The target is a bacterial putative glutathione S-transferase-related transmembrane protein.

Target sequence: MTVTDVQQDPTTLTLTIRSEYTSPIDRVWQMWADPRKLERWWGPPTFPATVTEHNLTTGGRVVYFMTSPEGDRHFGWWEFKAVDAPTSLRFEDGFGDETGAPIPDMPVSSIAVDLADSDSDSGSESDSGSGTTMTIATTFPSAEAMDQMISMGMAEGMALALGQIDDLLAADNA

Starting binder sequence: MWLMAIPFFKEPEELEAFKKKFVKSTLDEIKNKGLDDEEIERKLRMLDYLTKLMDKVIKYLKKR

Modelled complex:
Amino acid sequence: MTVTDVQQDPTTLTLTIRSEYTSPIDRVWQMWADPRKLERWWGPPTFPATVTEHNLTTGGRVVYFMTSPEGDRHFGWWEFKAVDAPTSLRFEDGFGDETGAPIPDMPVSSIAVDLADSDSDSGSESDSGSGTTMTIATTFPSAEAMDQMISMGMAEGMALALGQIDDLLAADNA
Amino acid sequence: MWLMAIPFFKEPEELEAFKKKFVKSTLDEIKNKGLDDEEIERKLRMLDYLTKLMDKVIKYLKKR
Repeated sequence: MTVTDVQQDPTTLTLTIRSEYTSPIDRVWQMWADPRKLERWWGPPTFPATVTEHNLTTGGRVVYFMTSPEGDRHFGWWEFKAVDAPTSLRFEDGFGDETGAPIPDMPVSSIAVDLADSDSDSGSESDSGSGTTMTIATTFPSAEAMDQMISMGMAEGMALALGQIDDLLAADNA
Repeated sequence: MWLMAIPFFKEPEELEAFKKKFVKSTLDEIKNKGLDDEEIERKLRMLDYLTKLMDKVIKYLKKR
């Protein structure tokens, strides 16, 4: 129910992460579309996320901050380039200043999220047609930025964040 | 995405080692890539921001 594949492509500057969930696409989509759910997984519990803007439409923005244990706020922002509910998101992801505005000196990445049905054998509860494959592709602004972020543990951090989605989906089913 | 990776480190020694590598890699790039003054200033500001964030996480991990 977690990350099943991680692919790096240095020619396209892309890191692709695939994860599998037993919940249907509409439920997994809400992990992005509902800001109260997004903030529960888009960061570890030790740096809780707070989403202060969330406009899920082309040209819309997300603004959030993560709060350190000492109370410092570290802002991030997204700008949606395409939204095709409930299967596809395209957005830019960057660092924000204390107002949530983009910091021009920090790197900006492009993120593509795609949801697809997971096929499985019929006749078993674990084999329903209701599961979801989520593919997240991050394209970096340079080979140097890609190398630094992957070396920093971006794939591992993302896998841990995606693992938190399992608990949120389980709560929805209960 | 960039912002979320650092807070997921669990052991301070791992993040300390990564920070040293990140600093060295960034400084080597500044020395070796023929960057203009604006590019160098941007990379130094990025380095300052990210190392400060890493230092805060390291301090937290050592205390918990």

Every structure and outcome here is a computed prediction, not a laboratory measurement.

The binder mutant I6L/F18Y underperforms the starting design in silico. Originally both side chains rest on target M152, and F18 also meets target S151. The mutant cannot be placed reliably on the target, so contacts cannot explain the loss.

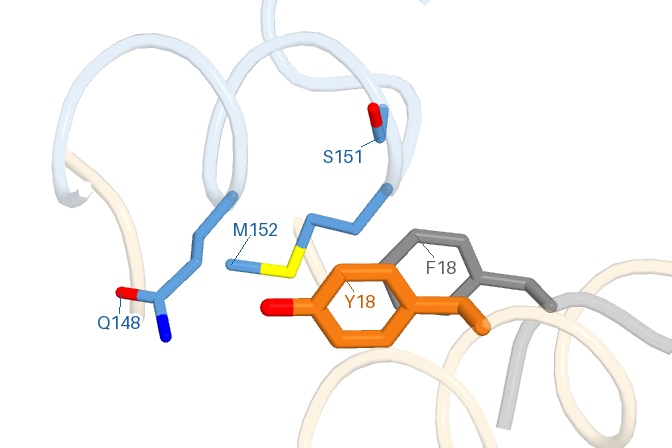
F18Y near target Q148, S151 and M152, with the old side chain gray, the new one orange and target residues blue. The close-ups each come from a single predicted structure, whose polar contacts are dashed; the text counts only contacts that most of the models share.

L3K with P7F is predicted to boost binding, and this mutant becomes the parent, the design on which further replacements are made. In helix 1, lysine keeps leucine's contacts with target Y64 and F95 and adds a hydrogen bond to the target's F75 backbone. Phenylalanine retains proline's contacts with target P44 and F47 and extends to M66 and H74. Either the polar bond or the broader packing could be responsible.

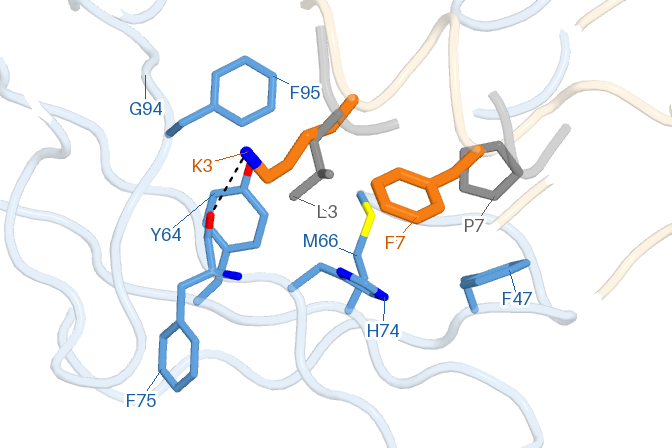
L3K and P7F among target F47, Y64, M66, H74, F75 and F95.

Pairing Y49F with L50H sharply diminishes predicted binding. In the parent, these helix 3 residues cover a nonpolar patch formed by target F95, I103, M106 and P107. Polar histidine may suit it poorly, but the mutant yields no dependable structure to check.

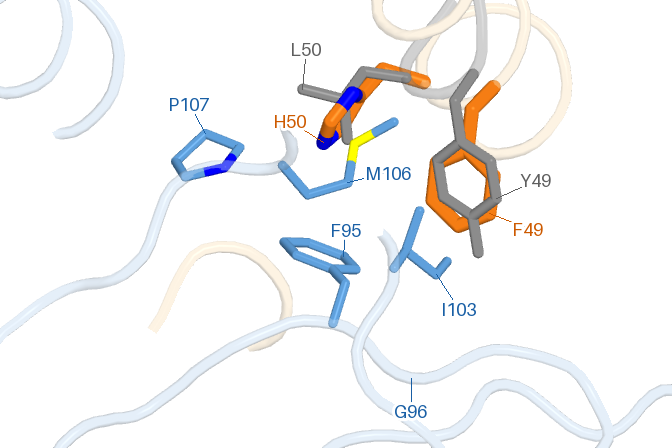
Y49F and L50H beside target F95, I103, M106 and P107.

The F8L/L50I mutant underperforms by a wide margin in silico. Leucine 8 loses the ring's contacts with target G43 and A161, while isoleucine 50 still meets target F95 and P107. Isoleucine's branching near the backbone may fit helix 3 less well, though the two effects cannot be separated.

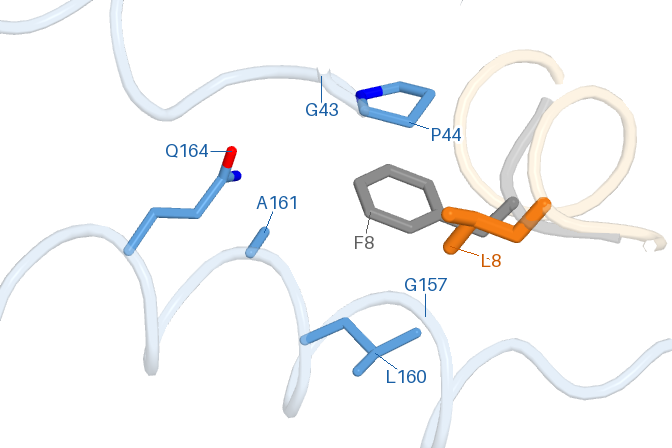
F8L near target G43, P44, G157, L160 and A161.

Together, K3L and M4F are predicted to diminish binding. Leucine gives up the hydrogen bond to the target's F75 backbone. Phenylalanine keeps methionine's contacts with target W42, M158 and A161 and adds G157, but a rigid, bulky ring may sit less comfortably there.

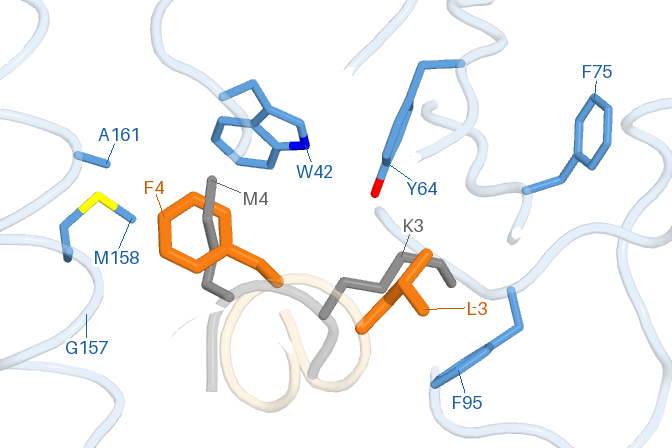
K3L and M4F with target W42, Y64, F75, F95 and M158.

Combining K3L with A5S leaves predicted binding about level, and the parent stays. The same hydrogen bond disappears, and serine only grazes target M152 and M154, against which alanine packs. That bond thus seems dispensable, which points toward M4F in the preceding loss and P7F in the earlier gain.

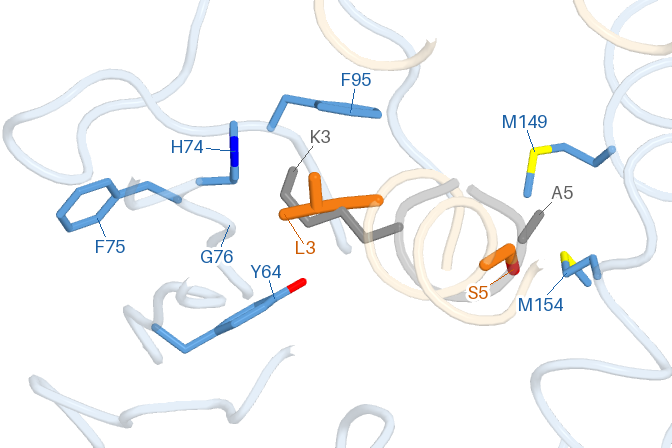
K3L and A5S near target Y64, H74, F95 and M154.

With F8S and Y49F, the binder outperforms its parent in silico, and both replacements are carried forward. Serine largely withdraws from the target surface around P44, G157 and L160, while F49 keeps tyrosine's contacts with target F95, I103 and M106. Shedding a hydroxyl may suit that nonpolar patch, but the contacts offer no clear explanation.

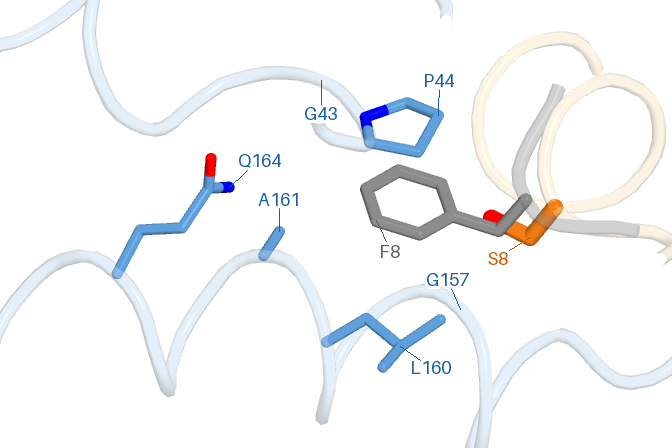
F8S facing target P44, G157, L160 and A161.

F7S plus K10Q is predicted to diminish binding greatly. Serine still touches target P44 and F47 but falls short of M66 and H74. Binder loop residue 10 loses only a glancing contact with target L160, so the missing ring is the likelier cause.

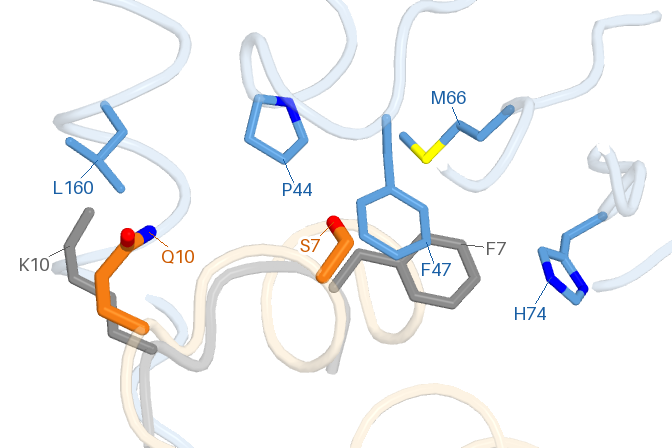
F7S and K10Q with target P44, F47, M66, H74 and L160.

The mutant carrying M1L, M4H, F9Y and T26I outperforms in silico and becomes the parent. L1 preserves a backbone hydrogen bond to target D93 and trades contact with target W42 for T138. H4 and Y9 form hydrogen bonds to the target backbone at W42 and M152, respectively, while I26 makes no lasting contact. Adding polar bonds while retaining packing plausibly helps, although no replacement is tested alone.

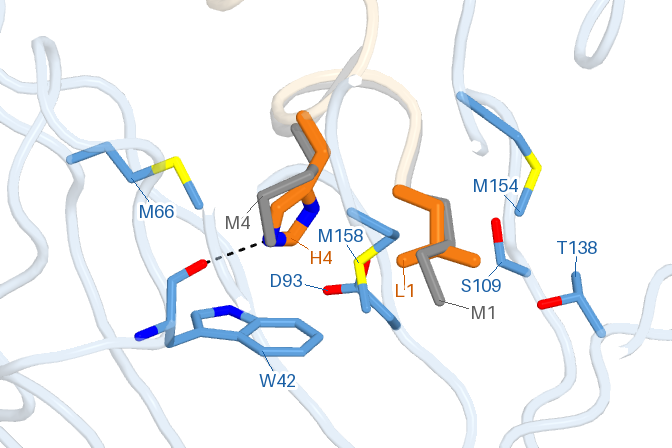
M1L and M4H among target W42, M66, D93, T138 and M158.

Introducing K3Y, F22S, R45Y and Y60E causes a steep fall in predicted binding. Y45 forfeits arginine's salt bridge to target D105, and S22 nearly loses touch with target Q148. E60 gains a hydrogen bond to target S68 but brings negative charge close to E70 and D72. Y3 exchanges lysine's hydrogen bonds, now to target Y64 and G94, for one to the F75 backbone. Poorer charge matching probably contributes.

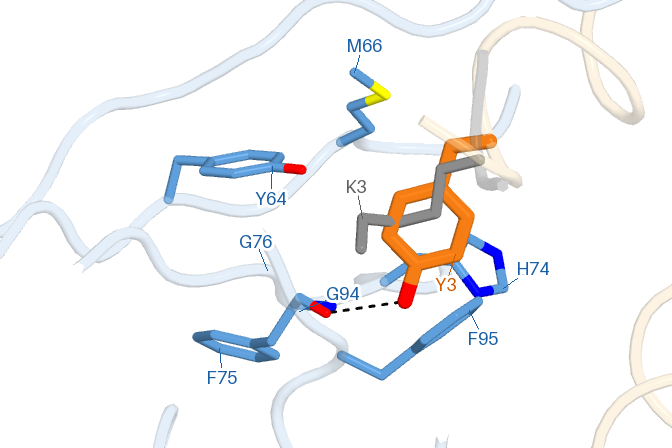
K3Y beside target Y64, M66, H74, F75, G94 and F95.

H4I, A5S, F7P and Y9F together make little difference in silico and are not kept. The binder, however, sits differently: residue 4 leaves target W42 for F47, and residue 9 moves from target M152 to D72. The tie therefore says little about these side chains in the parent's arrangement.

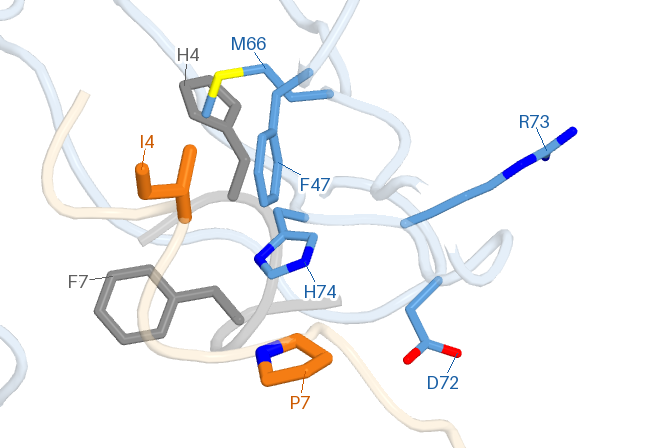
H4I and F7P near target F47, M66 and H74, with the old binder laid onto the new pose.

The helix 2 mutant S25Q/K31E roughly matches the parent in silico, and the parent is retained. The longer glutamine settles against target Q148, which serine only brushes, while residue 31 has no stable partner in either form. The added contact brings no evident benefit.

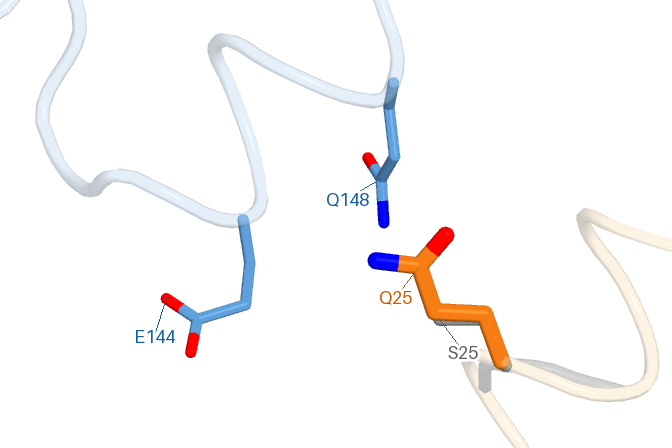
S25Q beside target E144 and Q148.

A mutant with L1M, H4I, F7N and D36S underperforms in silico. M1 loses target T138, and I4 packs much as histidine does but lacks its hydrogen bond to target W42. N7 bonds to target H74 yet gives up M66, and residue 36 stays clear of the interface. The lost bond and the smaller nonpolar surface at position 7 are both plausible costs.

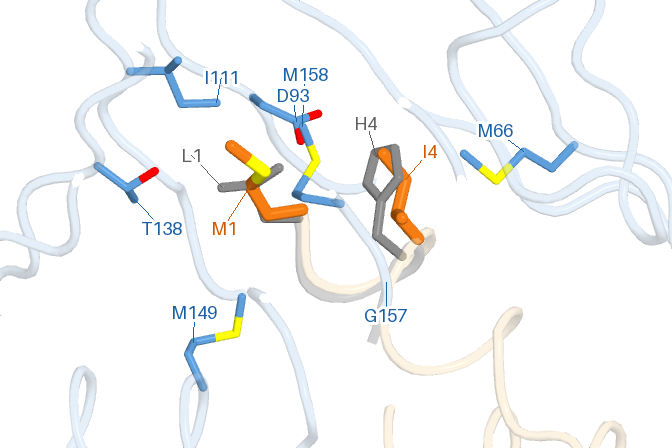
L1M and H4I among target M66, D93, I111, T138 and M158.

The lysine replacements W2K, I6K, R42K and R45K leave predicted binding essentially unchanged and are not adopted. The binder shifts to another arrangement, where K2 and K6 form salt bridges with target D93 and D72, and residues 42 and 45 abandon target D105. New charge pairs may offset the lost contacts, so this does not show that the original interface tolerates lysine.

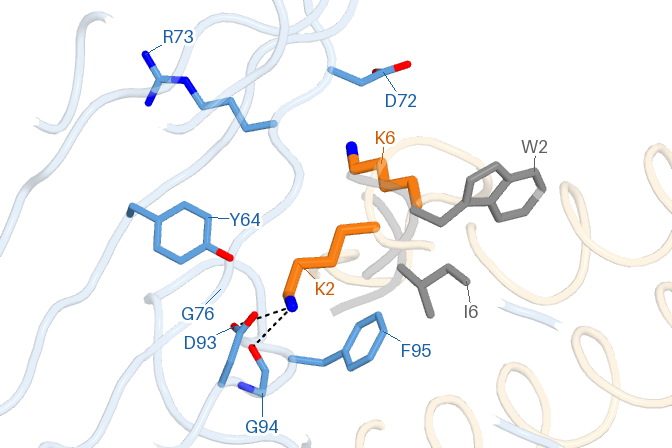
W2K and I6K near target D72, D93 and F95, with the old binder laid onto the new pose.

L1M, H4F, Y9F and G34D are jointly predicted to diminish binding. Both phenylalanines still lie against the target, but neither side chain can hydrogen-bond to its backbone at W42 or M152. M1 again lacks target T138, and D34 finds no steady partner. The result supports a role for the parent's polar rings, its L1, or both.

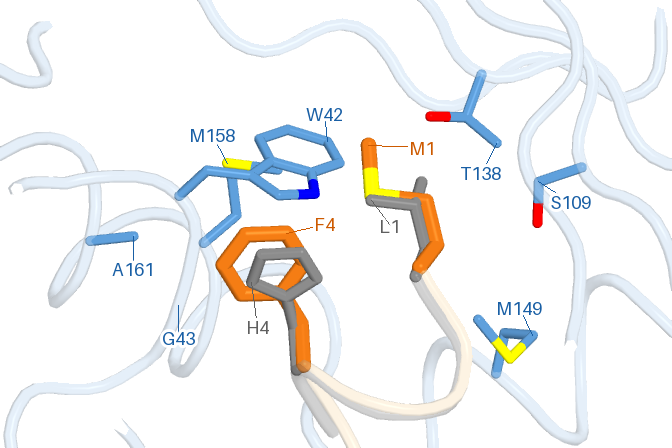
L1M and H4F with target W42, G43, T138, M158 and A161.

The I6M/F7I/R42H/F49L mutant falls far behind the parent in silico. I7 misses target M66 and H74, and L49 keeps target M106 but loses F95 and I103. Since M6 and H42 still engage target M152 and D105, the shorter reach of aliphatic side chains in place of the two rings is the likelier explanation.

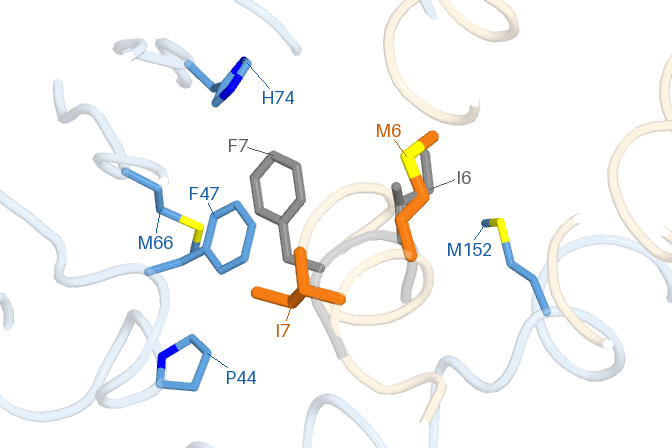
F7I and I6M near target F47, M66, H74 and M152.

S25Q with T51V neither boosts nor diminishes predicted binding appreciably, so the parent stands. Glutamine here only skims target Q148, and position 51 in helix 3 has no consistent target contact before or after.

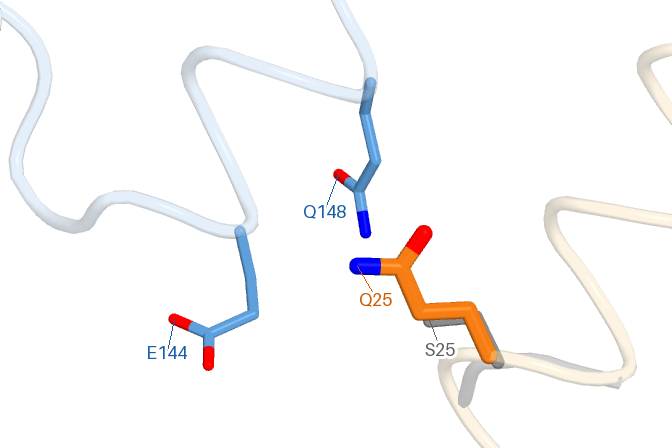
S25Q near target E144 and Q148.

S25Q with D48K also performs on a par with the parent in silico and is set aside. Q25 lightly touches target D147 and Q148, and K48 does not engage the target. A salt bridge appears between binder K33 and target E144 without apparent advantage.

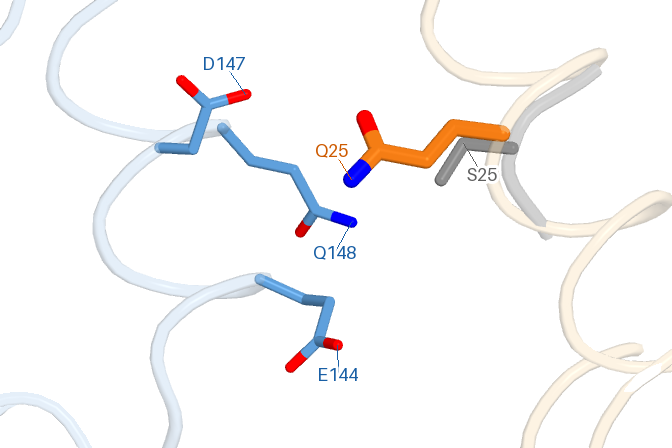
S25Q alongside target E144, D147 and Q148.

The best design carries M1L, L3K, M4H, P7F, F8S, F9Y, T26I and Y49F. It far outperforms the starting binder in silico, and its interface is predicted with confidence.

Final binder sequence: LWKHAIFSYKEPEELEAFKKKFVKSILDEIKNKGLDDEEIERKLRMLDFLTKLMDKVIKYLKKR

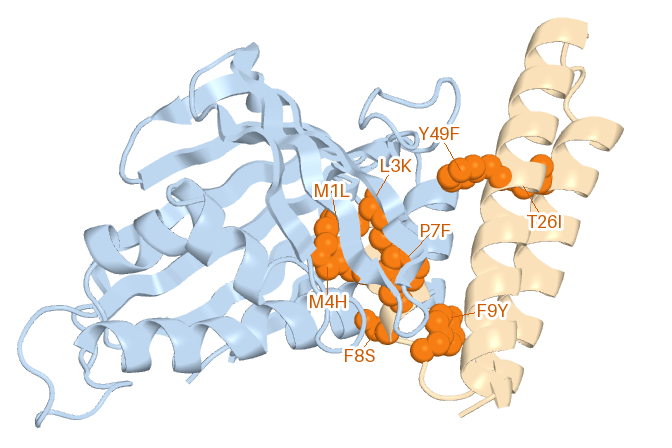
The final complex, with the target pale blue, the binder pale orange and side chains that differ from the start as orange spheres.

The predictions favor a binder whose N-terminal segment combines nonpolar packing with hydrogen bonds to the target backbone. Position 7 does best with an aromatic ring spanning target F47, M66 and H74. Leucine at 1, histidine at 4 and tyrosine at 9 are favored as a group, the first packing near target I111 and T138 and the others bonding to target W42 and M152. Binder W2 and K3 both lie against target F95, though leucine appears acceptable at 3, and position 8 need not be large.

In helix 3, the favored pattern is phenylalanine at 49 and leucine at 50 over the target's F95 patch, with R45 and K63 pairing with target D105 and E70. Replacements tried at binder positions 25, 31, 48 and 51 make little difference. Judging from mutants with several changes each, the predictions disfavor smaller nonaromatic residues at 7 and 49, phenylalanine at 4, histidine or isoleucine at 50, and negative charge at 60 beside the target's acidic E70 and D72.